# An antibody Fv against a DUF5659 domain-containing protein

The target is a DUF5659 domain-containing protein from Bacillaceae: MIKEKYYFCYSTNLSEYLREEKGIEAICNAFHHKTKKRFWLFEKTDELKIALAEYTKNGNNLGLR

The starting Fv, numbered sequentially along each chain, is: VH: EVKLQESGGGLVQPGGSLKLSCATSGFTFSSYNMYWVRQTPEKRLEWVAYIMSSGGLTYYPDTVKGRFTISRDNAKNTLYLQMSRLKSEDTAMYYCARSEKNIGLDYWGQGTTVTVSS VL: DIVLTQSPSSLSASLGDTITITCHASQNVLNSLSWYQQKPGNIPKLLIYKASNLHTGVPSRFSGSGSGTGFTLTISSLQPEDIATYYCQQRAYLPATFGGGTKLEIK

Every structure and binding effect here is computed, not measured.

## CDR-H2 and the neighbouring loops

Suppose we keep only mutants predicted to improve binding. Does one with heavy-chain M to K at position 52, heavy-chain Y to R at position 59 and light-chain L to F at position 94 qualify? It doesn't; predicted binding goes down. In the reference, our starting design, heavy-chain M52 and light-chain L94 lie against target Y17, and heavy-chain Y59 against target N58. Charged replacements may suit these surfaces poorly, but the mutant has no reliable pose to inspect.

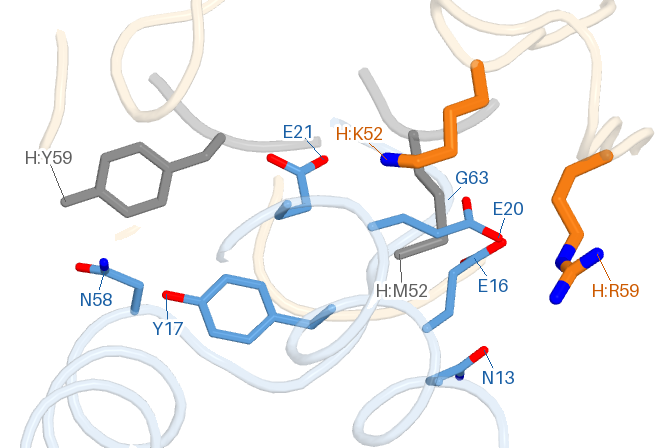
Heavy-chain M to K at position 52 and Y to R at position 59 near target N13, E16, Y17 and N58, with old side chains gray, new ones orange and target residues blue. Throughout, dashed lines are the polar contacts of just the one model drawn; the description keeps to bonds found in a majority of the models.

Is it fair to say that heavy-chain Y to S at position 50, G to I at position 56 and S to D at position 99 together outperform the reference? No, they are predicted to underperform. Heavy-chain Y50 covers target Y17 and E21, while heavy-chain S99 hydrogen-bonds to that glutamate. Serine offers less cover and aspartate could repel E21, although the new pose is uncertain.

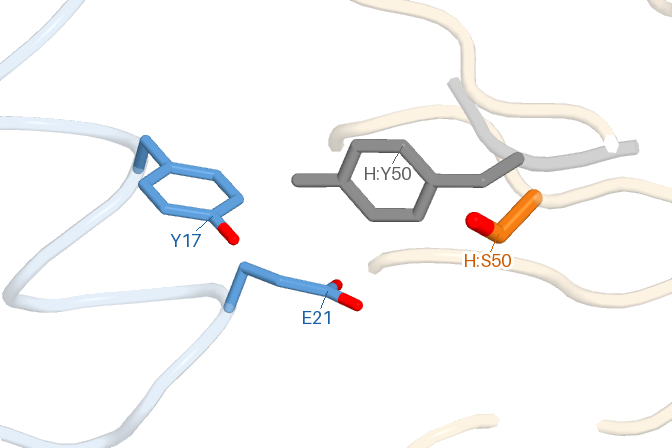
Heavy-chain Y to S at position 50, with target Y17 and E21.

Might heavy-chain Y to H at position 59, with light-chain R to K at position 91 and L to F at position 94, make a weaker binder? Yes, a weaker one is predicted. Light-chain R91 forms a salt bridge with target E21 and hydrogen-bonds to its backbone. Lysine keeps the charge but lacks arginine's broad hydrogen-bonding head. Without a dependable pose, that remains one suspect among several.

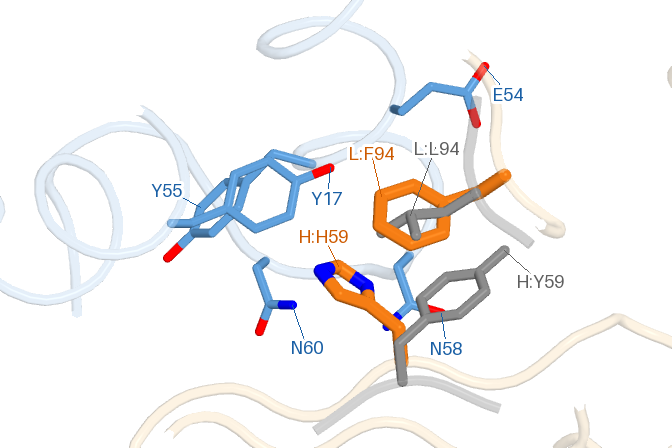
Heavy-chain Y to H at position 59 and light-chain L to F at position 94, with target Y17 and N58.

Would heavy-chain Y to R at position 50, S to Y at position 99 and K to H at position 101 tighten or loosen the grip? Loosen it, the prediction says. Heavy-chain K101 pairs with target E20, and mostly neutral histidine would probably give up that salt bridge. The mutant cannot be placed well enough to check.

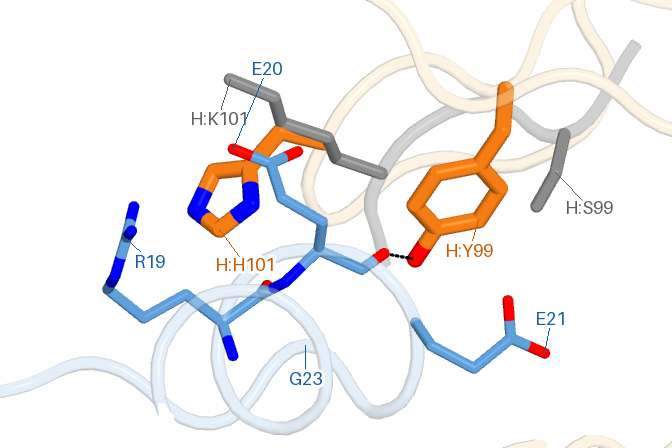
Heavy-chain K to H at position 101 and S to Y at position 99, with target E20 and E21.

Could heavy-chain Y to A at position 50 and T to S at position 58, with light-chain L to Y at position 94, weaken the interaction? Yes, weakening is predicted, again without a clear pose. Heavy-chain T58 binds target N58 through its backbone, which serine retains, so the changes beside target Y17 seem likelier causes.

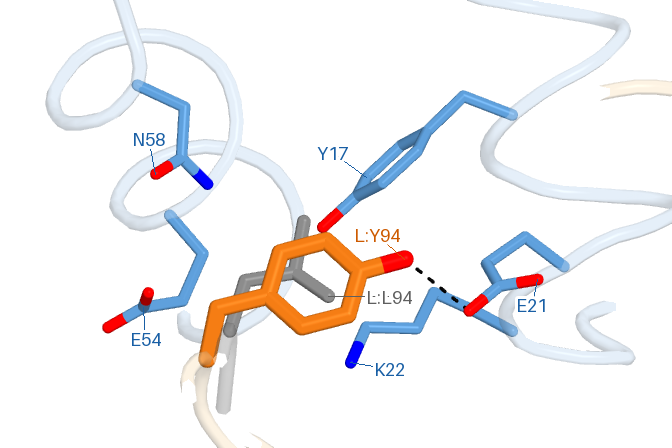
Light-chain L to Y at position 94, with target Y17, K22 and E54.

Do heavy-chain M to N at position 52 and S to Y at position 54, with light-chain Y to R at position 93, earn a place? They don't; predicted binding falls. Light-chain Y93 rests against target I50 and E54. Arginine might suit the acid yet cover the isoleucine poorly, but the pose is unresolved.

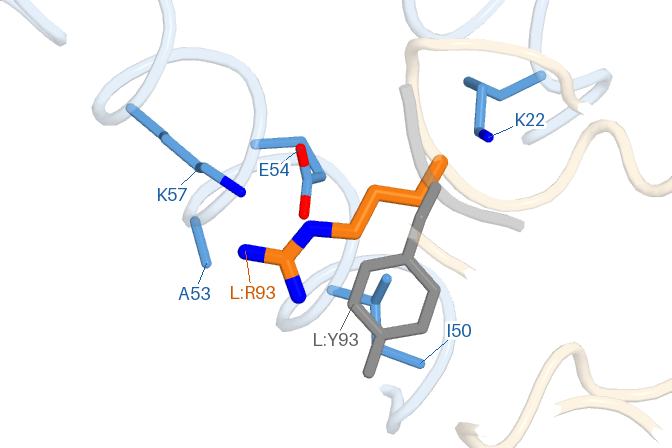
Light-chain Y to R at position 93, overlaid on the earlier design's pose, with target I50 and E54.

Does combining heavy-chain S to R at position 53 and Y to S at position 59 with light-chain S to I at position 32 beat the reference? No, it is predicted to fall short. The original serines only graze target E16 and E47, so losing the heavy-chain Y59 ring against target N58 may matter more. No trustworthy pose settles this.

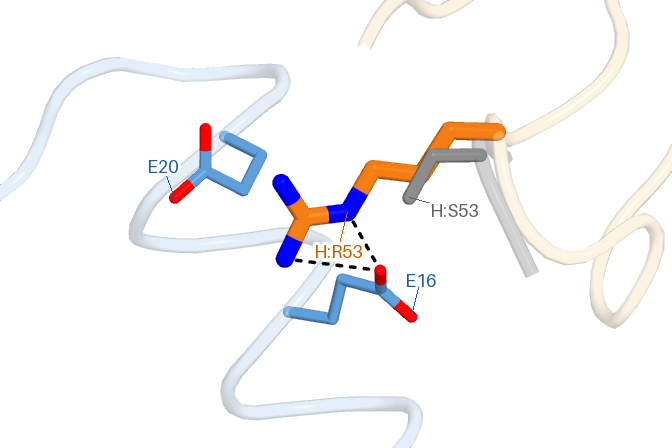
Heavy-chain S to R at position 53, with target E16 and E20.

## CDR-L3 and its surroundings

Might light-chain L to V at position 94 make a weaker binder? Not weaker; it is predicted to be much stronger. Leucine leans on target Y17, whereas the shorter valine settles against target E54. Light-chain R91 loses its hydrogen bond to the target E21 backbone, so the gain may come from relieving hydrophobic bulk at position 94. This mutant becomes the reference.

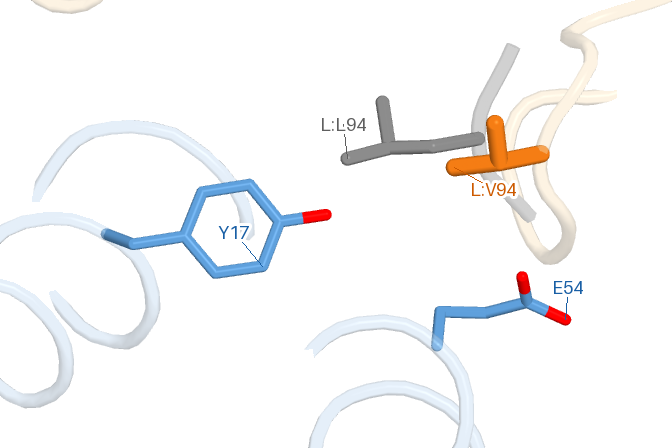
Light-chain L to V at position 94, with target Y17 and E54.

Would heavy-chain S to F at position 99, with light-chain L to Y at position 30 and A to Q at position 96, tighten or loosen the grip? Tighten it, by prediction. Heavy-chain F99 replaces a hydrogen bond to target E21 with packing, plausibly against the glutamate's carbon stem. Light-chain Y30 keeps target D46 and I50 but leaves E47, while light-chain Q96 brushes target E21. The credit cannot be divided, and all three mutations enter the reference.

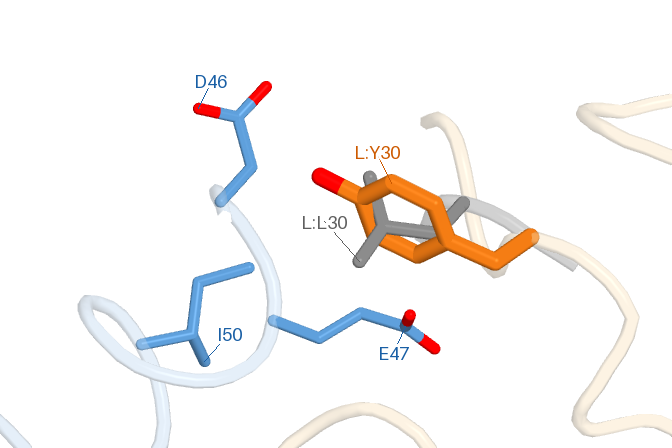
Light-chain L to Y at position 30, with target D46, E47 and I50.

Could light-chain V to E at position 94 weaken the interaction? Yes, it is predicted to. The glutamate gains a salt bridge with target K22, but loses valine's backbone hydrogen bond to target E54. Heavy-chain Y50, M52 and G56 also give up contacts with target Y17 or N13. In this setting, the new charge pair apparently does not repay those losses.

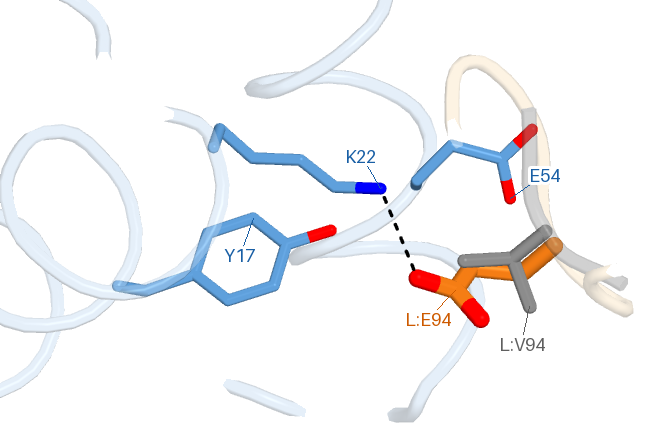
Light-chain V to E at position 94, with target Y17, K22 and E54.

## The CDR-H2 face

Does heavy-chain L to Q at position 57 qualify as an improvement? It doesn't; predicted binding drops sharply. Leucine nestles against target Y17 and Y55, and a polar amide probably suits those rings poorly. No convincing pose emerges.

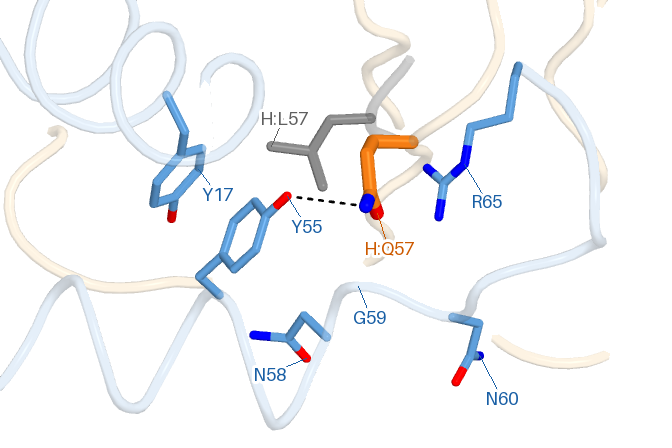
Heavy-chain L to Q at position 57, with target Y17 and Y55.

Does heavy-chain L to Q at position 57 outperform the reference when joined by light-chain S to Y at position 32 and V to E at position 94? No, it is predicted to do far worse. Heavy-chain Q57 hydrogen-bonds to target N13 and E16, and light-chain Y32 to the target K22 backbone. Yet heavy-chain positions 50, 52 and 57 all let go of target Y17. Added hydrogen bonds seem a poor exchange for that packing.

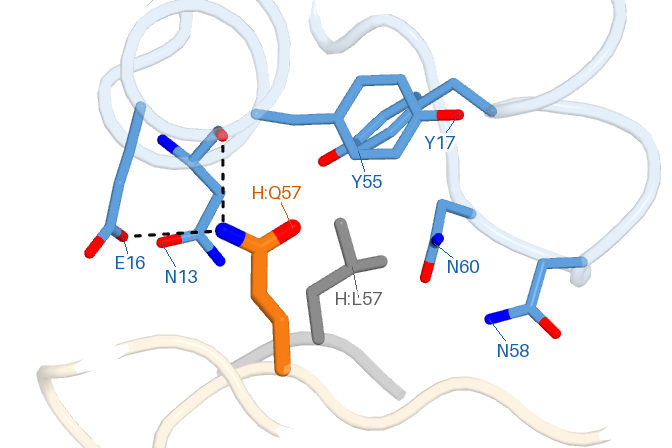
Heavy-chain L to Q at position 57, with target N13, E16, Y17 and Y55.

Might heavy-chain Y to R at position 59 and N to D at position 102, with light-chain Y to F at position 93, make a weaker binder? Yes, much weaker in the prediction. By now heavy-chain Y59 touches target Y17 and N58 and hydrogen-bonds to the target Y55 backbone. Arginine may not reproduce that fit, though the doubtful pose leaves the cause open.

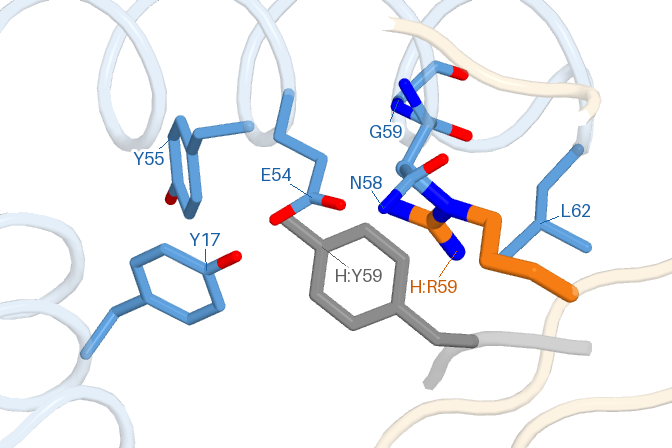
Heavy-chain Y to R at position 59, with target Y17, Y55 and N58.

Would heavy-chain M to F at position 52 tighten or loosen the grip? It is predicted to loosen it greatly, leaving no credible pose. Flexible methionine fits against target N13, E16 and Y17, and a rigid ring may not fit with the other loops as they stand.

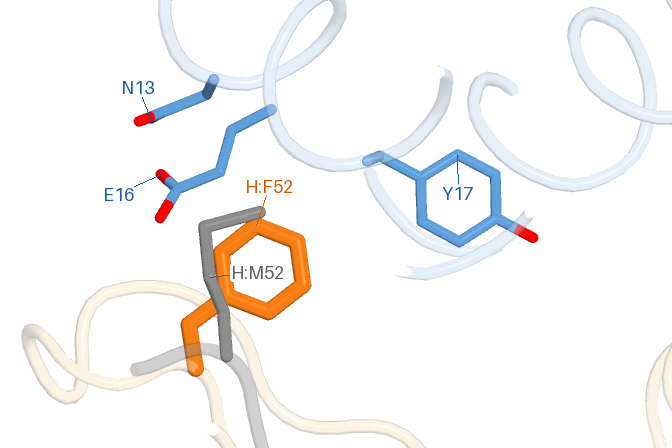
Heavy-chain M to F at position 52, with target N13, E16 and Y17.

## Across the heavy-chain and light-chain loops

Could light-chain A to L at position 92 weaken the interaction? Unlikely; predicted binding stays similar. Leucine keeps the backbone hydrogen bond to target K22 and reaches target I50, but light-chain Y30 leaves I50 and heavy-chain M52 leaves target Y17. Gains and losses seem to cancel, and the reference stands.

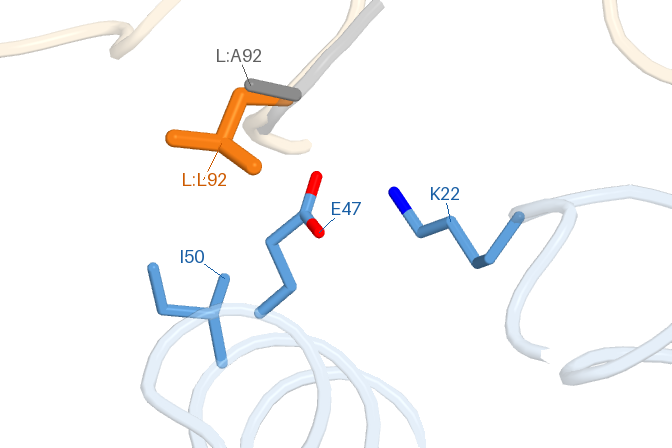
Light-chain A to L at position 92, with target K22, E47 and I50.

Does heavy-chain M to F at position 52, with light-chain A to L at position 92 and V to E at position 94, make the cut? It does; predicted binding goes up, and this becomes the reference. Heavy-chain F52 spreads across target E16, Y17 and E21, and light-chain L92 meets target E47 and I50. Light-chain E94 pairs with target K22, hydrogen-bonds to target Y17 and bonds through its backbone to target E54 and K57. None of these mutations helps alone, so they appear to depend on one another, perhaps by supporting a shifted fit around target Y17.

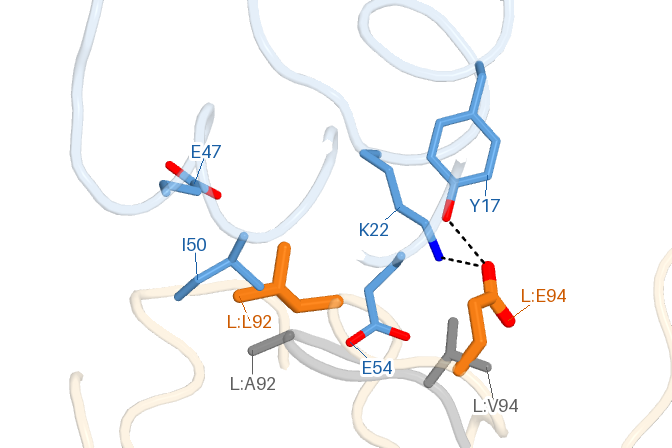
Light-chain V to E at position 94 and A to L at position 92, with target Y17, K22, I50 and E54.

Do heavy-chain L to W at position 57 and N to G at position 102, with light-chain Y to W at position 93, outperform the reference? No, they are predicted to fall far behind. Positions 102 and 93 keep their contacts. Heavy-chain W57 retains target Y55 but trades N13 for the target's G59 to N61 stretch, and heavy-chain T58 and Y59 lose hydrogen bonds to target N58 and N60. The large ring may displace its neighbours.

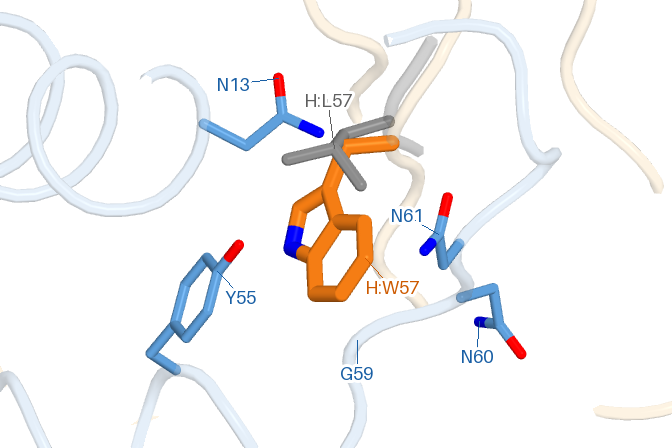
Heavy-chain L to W at position 57, with target N13, Y55 and N60.

## What the target wants

The best design carries heavy-chain F52 and F99 with light-chain Y30, L92, E94 and Q96. It is predicted to bind far better than the start, with moderate confidence in its interface.

Its sequence is: VH: EVKLQESGGGLVQPGGSLKLSCATSGFTFSSYNMYWVRQTPEKRLEWVAYIFSSGGLTYYPDTVKGRFTISRDNAKNTLYLQMSRLKSEDTAMYYCARFEKNIGLDYWGQGTTVTVSS VL: DIVLTQSPSSLSASLGDTITITCHASQNVYNSLSWYQQKPGNIPKLLIYKASNLHTGVPSRFSGSGSGTGFTLTISSLQPEDIATYYCQQRLYEPQTFGGGTKLEIK

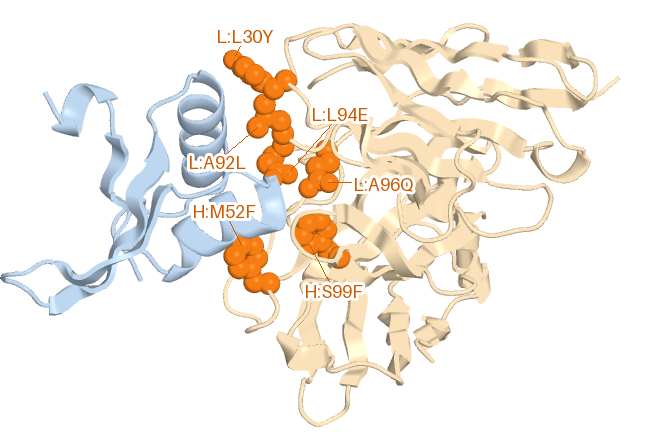
The final complex, with the target pale blue, the binder pale orange and side chains that differ from the start as orange spheres.

The predictions favor surrounding target E21 with polar partners, heavy-chain N33 and Y35 and light-chain R91, and with rings at heavy-chain positions 50 and 99. Heavy-chain K101 and N102 hold the adjacent target E20, while light-chain L92 and Y93 give target I50 hydrophobic cover.

Near target Y17, Y55 and N58, they favor a medium-sized hydrophobic residue at heavy-chain position 57 and tyrosine at 59. Every mutant replacing heavy-chain Y50, L57 or Y59 fares worse, although only glutamine at 57 is tested alone.

At light-chain position 94, they favor compact valine over bulkier hydrophobic residues, or glutamate facing target K22 when heavy-chain F52 and light-chain L92 accompany it. Avoid introducing that glutamate or that phenylalanine alone, and avoid gaining polar contacts at the cost of leaving target Y17 uncovered.